# Fitting a minibinder to a THAP4-like beta-barrel

The surface covered by this 83-residue minibinder was a patchwork of strands and loops, with acidic side chains scattered around a small hydrophobic area. It belonged to a THAP4-like heme-binding beta-barrel domain-containing protein from Pseudomonadota. All structures were computed, as was every judgment of whether a mutation strengthened, weakened or preserved binding; nothing was measured.

Target sequence: MPIDPIPPALQALAPFVGTWHTTGTVVATSAPYTATDIYEWLPGRHFLLHRWDAAMPEGRSQGIEVIGADDSEGKGGHYTLRSFDDTGKEDTLRAVVDGKAVAFDGEEVRFRGAFNGDETEMSGTWSLQADGSQGWEPWMTVSLRRSA

Starting binder sequence: EYVKGSRSFKVQLLLIKAAKEVKAEGKARGGPDEFTVAFEFRGNPASVRYVKDDDKEASLYITYKNDDGEDEKYLFQLYMPDN

The predicted pose of the binder on its target:
């Protein structure tokens, strides 16, 4: 079978592809965590599969996330993330990838981050929506370093 | 009795509030290896008790009185690796 091209709308996801060693910190407690994050194309390259395996302060966390084009109005760089974890929790986020900038948005959680210049690192902050519309509270900082 | 709630957004917000209250003058009671901070969350009483279990581990015991007047109790454990 010939190698499938990356659809133009999904080309901004290419820098994620690979295996990453992730380190992070829970902002409130300074508790560290680590993870392996793997991104790979599914057959046909219409979806990117993200697998995580994390050593969180409270124990091991594992799951998957499927990333596809957000078909609203033909905008490149906009994606839908659907995740499924080892507690049975499902979640949906919207993503925008613009140059090096990476943003994920949900109703109660968001991520803001960026790739470095050669796309060997991606770092950012997960935040939670504060009670009573008080804005966003930093929850976790993360740094992903490409390991393969 | 305590439920592991570290993946709950409510538990994470309670921890964030507790950390801010520790930094406020006069809010924490106890010593460096065991202290409690009490505060208000969503209009209801809450507290977090920190206990250093050993050089590599600590426990956070969270109590929150919900709108029904019932206590919700959560455990968040911290693992502190060498360096």
């Amino acid at each position: 079978m010939p190698i499938d091209p990356i659809p133009p709308a999904l080309q901004a996801l290419a820098p994620f592809v690979g295996t990453w060693h992730t380190t992070g910190t829970v902002v409130a407690t300074s508790a560290p965590y680590t993870a392996t994050d793997i991104y790979e194309w599914l057959p046909g390259r219409h979806f990117l599969l993200h697998r995580w395996d994390a050593a969180m302060p409270e124990g091991r966390s594992q799951g998957i996330e499927v990333i596809g084009a957000d078909d609203s109005e033909g905008k490149g760089g906009h994606y839908t993330l659907r995740s499924f974890d080892d507690t049975g929790k499902e979640d949906t986020l919207r993503a925008v990838v613009d140059g090096k900038a990476v943003a994920f948005d949900g109703e109660e959680v968001r991520f803001r981050g960026a790739f470095n210049g050669d796309e060997t690192e991606m770092s950012g902050t997960w935040s939670l929506q504060a009670d009573g519309s008080q804005g966003w509270e930093p929850w976790m900082t993360v740094s992903l370093r490409r390991s393969a | 009795e305590y439920v592991k709630g570290s993946r709950s957004f409510k538990v994470q917000l309670l921890l964030i509030k507790a950390a801010k209250e520790v930094k406020a003058e006069g809010k924490a009671r106890g010593g460096p290896d065991e202290f409690t901070v009490a505060f208000e969350f969503r209009g209801n009483p809450a507290s977090v008790r920190y206990v250093k279990d050993d050089d590599k581990e600590a426990s956070l015991y969270i109590t929150y009185k919900n709108d029904d007047g019932e206590d919700e109790k959560y455990l968040f454990q911290l693992y502190m690796p060498d360096n």

In the starting model, the binder's first helix lay against the target's Val109, Leu128 and Trp139 and reached to Glu137, where binder Lys20 formed a salt bridge. Binder loops met the target's Glu58, Asp86 and Asp131, and the fourth binder strand touched its Thr29. Each variant was built on the current lead, initially the starting design, and compared with it. Mutations always refer to the binder.

## The binder's loops

R7Q+R42N replaced two loop arginines with neutral amides. Arg7 had formed salt bridges with the target's Glu58 and Asp86, hydrogen bonded to the backbone of Arg60 and rested against Ser61 and Thr87, while binder Arg42 had paired with target Asp131. The mutations were predicted to compromise affinity severely, and no reliable bound arrangement emerged. Losing positive charge opposite acidic residues was a plausible cause, though neither position was tested alone here.

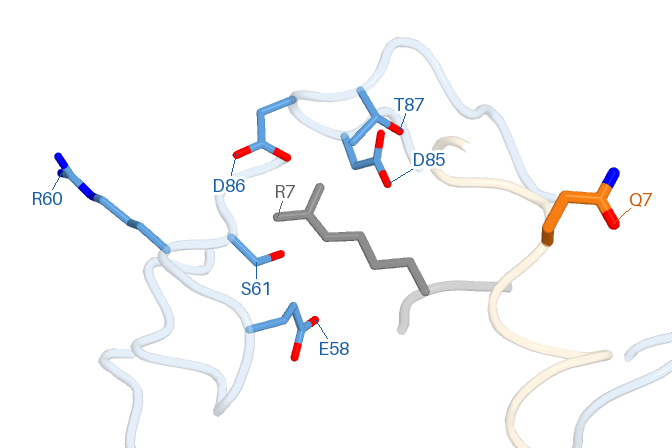
R7Q, overlaid on the earlier pose near target Glu58, Ser61 and Asp86, with the old side chain in gray, the new one in orange and target residues in blue. Dashes in these pictures mark polar contacts in a single prediction; a bond that most other predictions lack is treated as absent in the text.

R42K exchanged the arginine at target Asp131 for another positive residue. With lysine introduced, predicted affinity fell, and the binder's placement became uncertain. Charge alone was apparently insufficient: arginine's flat guanidinium group may have packed and hydrogen bonded against the aspartate in ways that lysine's amine could not.

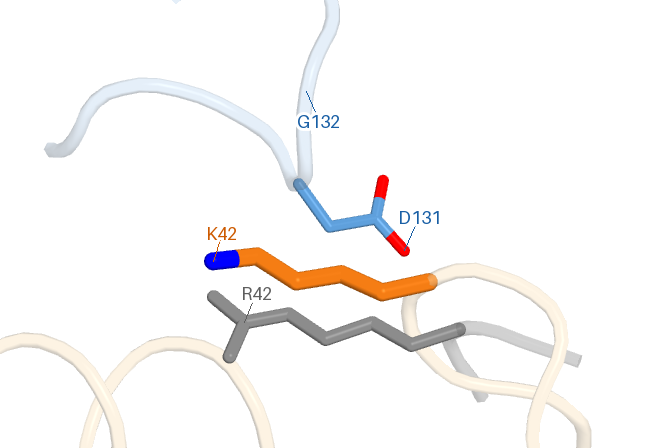
R42K beside target Asp131 and Gly132.

P81E changed a proline in the binder's tail that had no steady contact with the target. The computed verdict was destabilizing for binding, with no dependable pose. No lost contact explained this, although the mutation freed the backbone and added negative charge near an acidic surface.

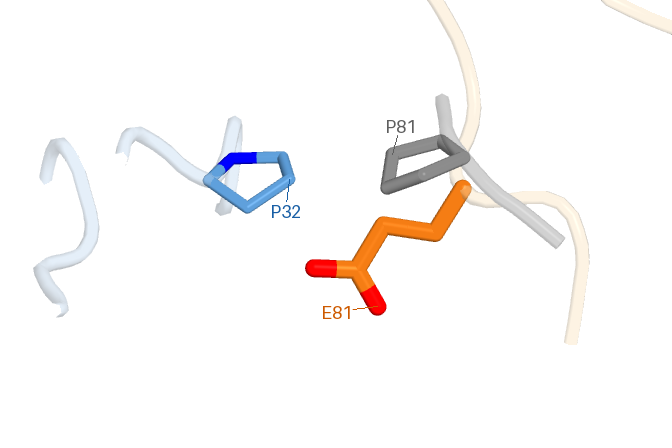
P81E near target Pro32, overlaid on the earlier pose.

R42E reversed the charge of the binder residue paired with target Asp131. This mutation was predicted to weaken binding greatly, and the complex could not be modelled with confidence. A glutamate would probably repel the aspartate, consistent with a larger penalty than lysine incurred.

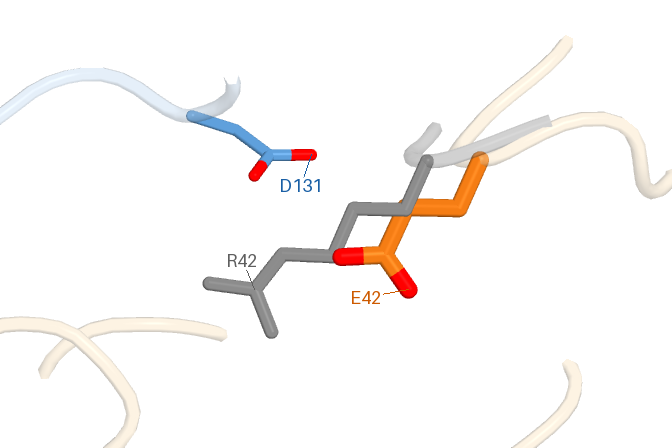
R42E opposite target Asp131, overlaid on the earlier pose.

## The helix and its neighbors

Q12V altered a helix glutamine that both hydrogen bonded to and packed against the target's Trp139. With valine in place, modelled affinity dropped sharply, leaving no trustworthy pose. Valine is shorter, has no side-chain hydrogen bonding group and suits helices less well, and any of these could have mattered.

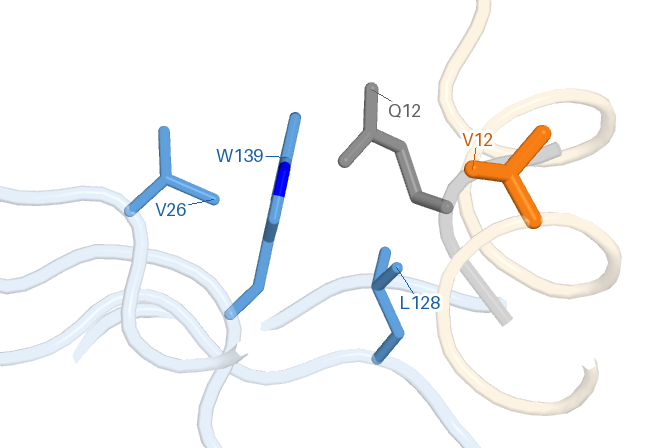
Q12V among target Val26, Leu128 and Trp139.

R7A+L15F+A19R shortened the arginine at the target's Glu58 and Asp86 and enlarged two helix residues. Leu15 had made no steady contact, and Ala19 had sat against target Ala28. The combination was computed to be strongly destabilizing for binding, and its position on the target was unresolved. Lost salt bridges or crowding at Ala28 were possible causes that could not be separated.

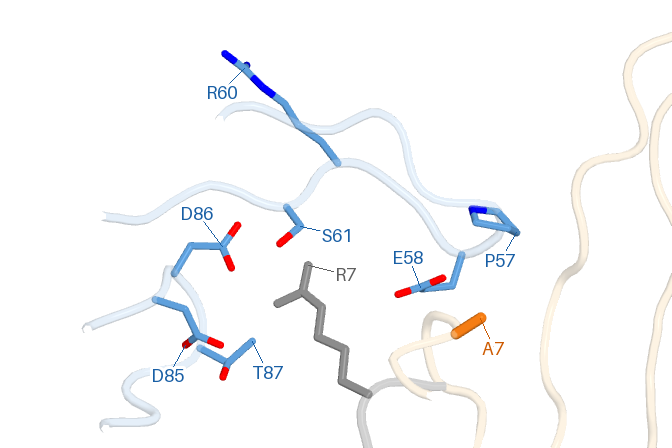
R7A near target Glu58, Arg60 and Asp86, overlaid on the earlier pose.

K4E+L15P+Y79M changed a loop lysine lying against target Glu58, the helix residue Leu15, and a strand tyrosine that only grazed target Pro32. These mutations were predicted to compromise affinity badly, and no convincing complex formed in the model. Proline in mid-helix tends to break backbone hydrogen bonding, and the new glutamate may have repelled Glu58.

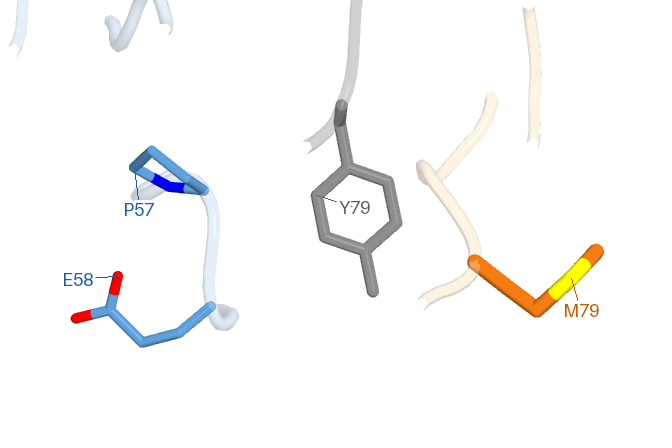
Y79M near target Pro57 and Glu58, overlaid on the earlier pose.

I16H put an imidazole ring in place of the helix isoleucine that packed against target Glu137. Expected affinity fell steeply, and the pose was uncertain. Although its partner was acidic, isoleucine may have served as a nonpolar cover for the carbon portion of the glutamate.

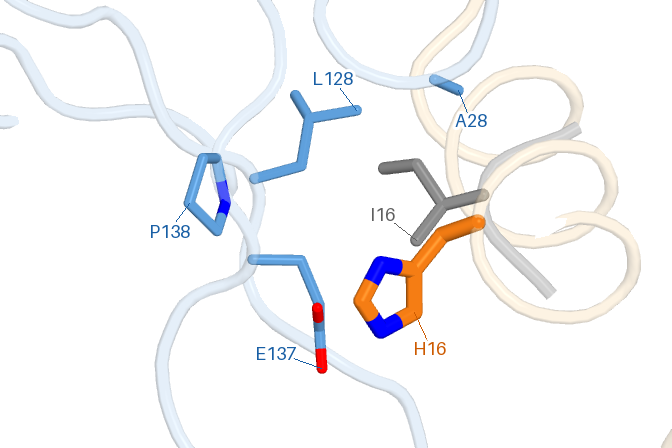
I16H near target Ala28, Leu128 and Glu137, overlaid on the earlier pose.

I16R+R42Q+P81T placed a positive charge opposite target Glu137, removed the one paired with Asp131 and replaced the tail proline, which lacked a steady partner. The prediction was strongly destabilizing for binding, without a reliable pose. Any attraction between the new arginine and Glu137 was evidently insufficient, but the loss could not be assigned to one mutation.

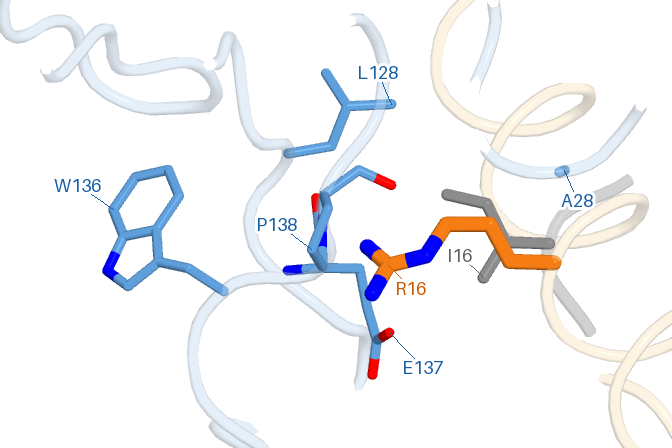
I16R near target Leu128, Glu137 and Pro138, overlaid on the earlier pose.

I16S substituted a small polar residue for the same isoleucine against target Glu137. The mutation was predicted to cost a great deal of affinity, and the binder found no well-defined position. Since histidine, serine and the arginine-containing variant all fared poorly, this site probably depended on aliphatic packing.

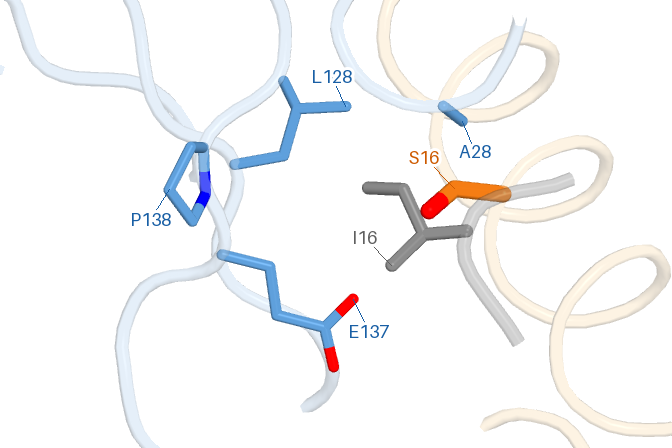
I16S among target Ala28, Leu128, Glu137 and Pro138.

R7N+F9Y neutralized the arginine at target Glu58 and Asp86 and added a hydroxyl to binder Phe9, which had packed against the target's Glu108, Val109, Leu128 and Trp139. With both introduced, computed affinity declined, and the arrangement was again unreliable. The missing charge or an awkwardly placed hydroxyl might have been responsible.

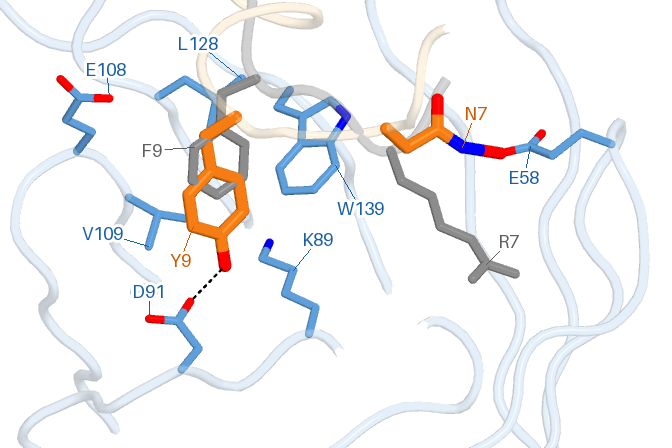
F9Y and R7N with target Glu58, Glu108, Val109, Leu128 and Trp139.

F9P removed that aromatic ring from the target's Glu108, Val109, Leu128 and Trp139, putting proline near the start of the helix. The computed verdict was strongly stabilizing for binding, and this variant became the current lead. Pro9 packed only against Glu108, but binder Arg7 gained packing on target Glu58 and a hydrogen bond to Ser61, and binder Leu13 reached target Glu137. Proline is well tolerated in a helix's first turn, and it may have steadied the junction with the loop so that its neighbors seated better.

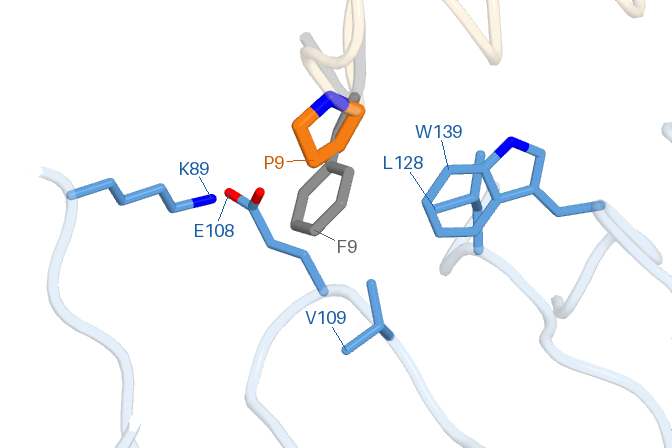
F9P beside target Glu108, Val109, Leu128 and Trp139.

## The flanking loops and strands

G5V+R7I, built on the Pro9 lead, made the binder's first loop more hydrophobic. Gly5 had brushed target Glu58, while Arg7 packed on Glu58, hydrogen bonded to Ser61 and formed a salt bridge with Asp86. The pair was predicted to compromise affinity. The pose shifted: Val5 lay against Glu58, Ile7 only skimmed target Asp85 and Lys89, and binder Ile16 picked up target Ala28. The new packing probably did not repay the lost polar interactions.

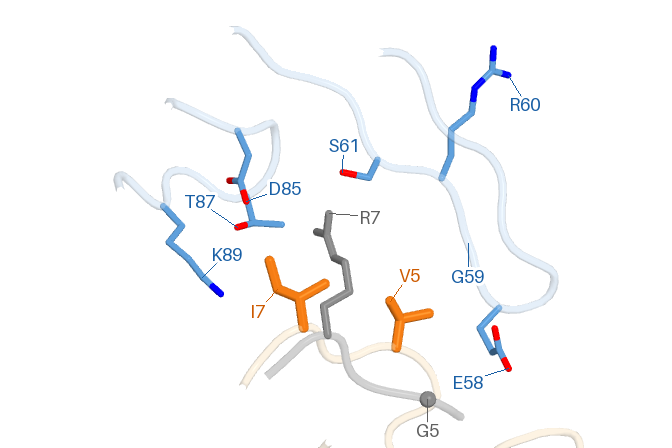
R7I and G5V near target Glu58, Ser61, Asp85 and Lys89.

L78S shrank the strand leucine resting on target Thr29. With serine introduced, predicted affinity held about steady, and the lead was retained. Ser78 made only glancing contact with target Thr29 and Ala31, while binder Met80 settled against Ser30. Either the leucine contributed little or the new contact offset its loss.

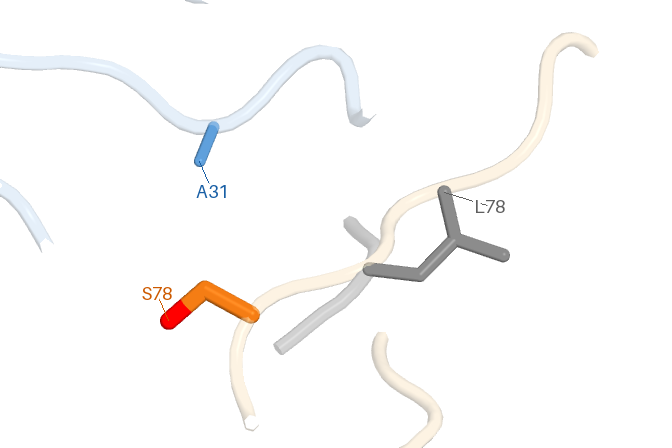
L78S near target Ala31, with the earlier binder overlaid on the new pose.

A19V+F41H+M80L enlarged the helix alanine against target Ala28 and changed Phe41 in the first strand and Met80 in the tail, neither of which had a steady partner. The set was computed to be stabilizing for binding, and all three mutations were carried forward. Val19 still packed on Ala28, His41 lightly touched target Asp131, Leu80 remained without steady contact, and binder Pro9 gained packing on target Leu128. Valine may have filled its space more snugly, but no variant isolated its effect.

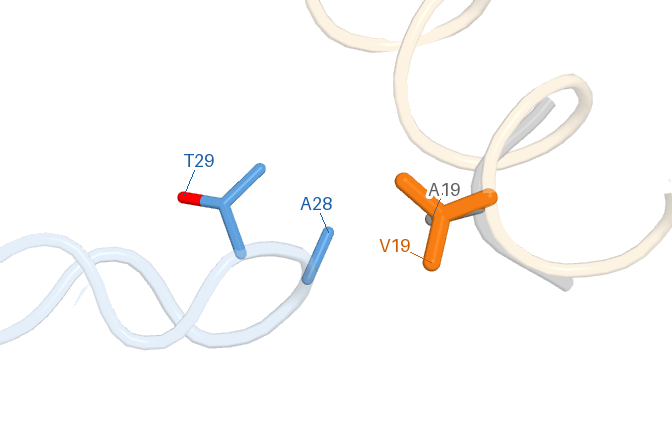
A19V beside target Ala28 and Thr29.

R7S+R42H replaced both loop arginines in this new lead. Arg7 had engaged the target's Glu58, Ser61 and Asp86, and Arg42 had paired with Asp131. The mutations were predicted to leave affinity roughly intact and were not carried forward. Ser7 hydrogen bonded to Glu58, with a backbone hydrogen bond as well, while His42 hydrogen bonded to and packed on Asp131. In this background, well-placed hydrogen bonds could apparently stand in for salt bridges.

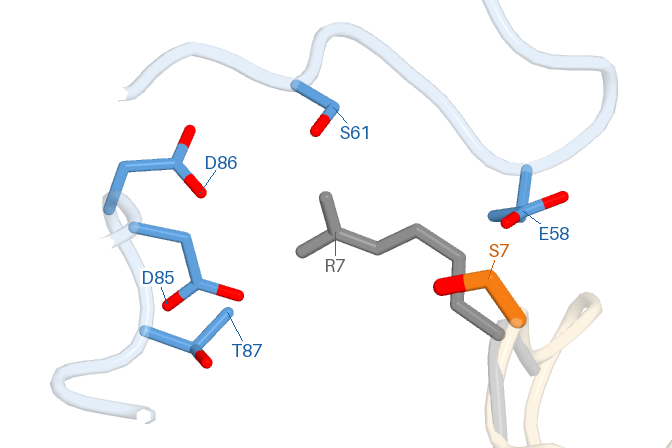
R7S near target Glu58, Ser61, Asp85 and Asp86.

Q77Y+L78H introduced rings at adjacent strand positions, where Gln77 had grazed target Thr29 and Leu78 had packed against it. With these in place, modelled affinity fell. Tyr77 remained marginal, whereas His78 kept the packing and added a hydrogen bond to the Thr29 backbone. The contacts did not explain the decline.

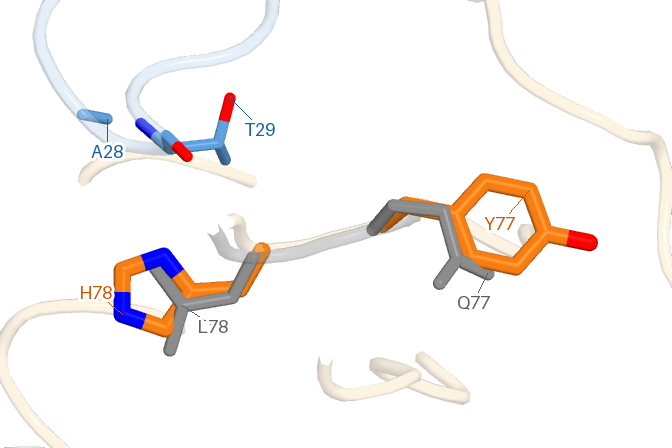
L78H and Q77Y beside target Ala28 and Thr29.

P9H+Q77T replaced the helix proline, then resting on target Leu128, and the glutamine at the fringe of Thr29. The predicted verdict was stabilizing for binding, making this the current lead. His9 hydrogen bonded to target Glu108 and packed against Val109, Leu128 and Trp139, and binder Arg7 gained a salt bridge with target Asp85. Thr77 still only grazed Thr29. Histidine plausibly combined phenylalanine's ring packing with a polar edge suited to Glu108, although threonine, which favors strands, may also have helped.

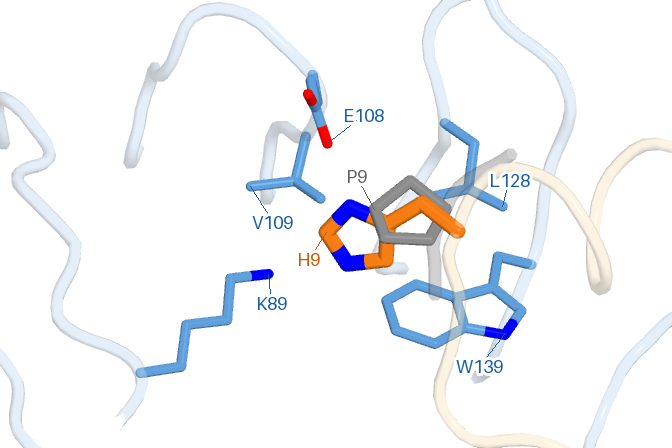
P9H among target Glu108, Val109, Leu128 and Trp139.

T77P+L78K changed the new threonine, in slight contact with target Thr29, and the leucine packed on that same residue. The mutations were predicted to reduce affinity. Pro77 met target Pro57 and Glu58, while Lys78 only skimmed Thr29, Ala31 and Pro57. Binder Phe76 gained contact with Glu58, and Tyr79 and Leu80 with Thr29. However, the interactions of binder Arg7, His9 and Leu13 with target Asp85, Glu108 and Glu137, respectively, were lost. Proline may have distorted the strand, trading central contacts for peripheral ones.

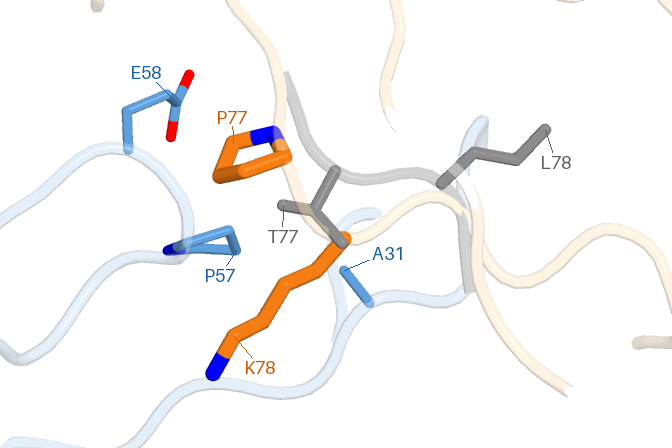
L78K and T77P near target Ala31, Pro57 and Glu58, with the earlier binder overlaid on the new pose.

## The whole interface

The best design overall was the lead obtained with P9H+Q77T, which differed from the start by F9H+A19V+F41H+Q77T+M80L. Its predicted binding was far better than that of the starting design, and its interface was modelled with confidence.

Final binder sequence: EYVKGSRSHKVQLLLIKAVKEVKAEGKARGGPDEFTVAFEHRGNPASVRYVKDDDKEASLYITYKNDDGEDEKYLFTLYLPDN

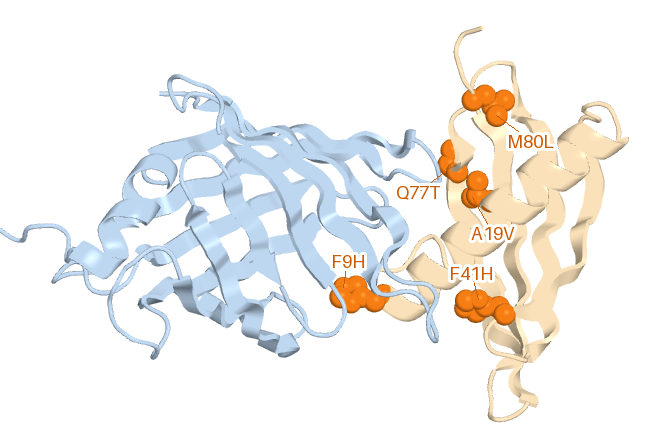
The final complex, with the target in pale blue, the binder in pale orange and side chains that differ from the start as orange spheres.

The predictions favored a helix that combined nonpolar packing with carefully placed polar groups. Binder position 9 did best with histidine, which covered the target's Val109, Leu128 and Trp139 while bonding to Glu108; proline also outperformed the original phenylalanine. Position 12 favored glutamine over valine at target Trp139, and position 16 favored isoleucine over polar replacements at Glu137. Binder Leu13 and Lys20 also engaged Glu137 but were never varied. Small nonpolar residues at position 19 suited target Ala28.

On the flanks, the models favored hydrogen bond donors facing the target's acidic loops: arginine at binder position 7 for Ser61, Asp85 and Asp86, and at position 42 for Asp131, with serine and histidine together a workable alternative in a later lead. Along the fourth strand, binder Tyr79 ended up pairing backbone to backbone with target Thr29, and position 78 accepted leucine or serine.

The predictions argued against lysine or glutamate at position 42 and glutamate at 81. Less firmly, since these came with other mutations, they disfavored a nonpolar residue at position 7, rings at 77 and 78, and proline in mid-helix or within the fourth strand.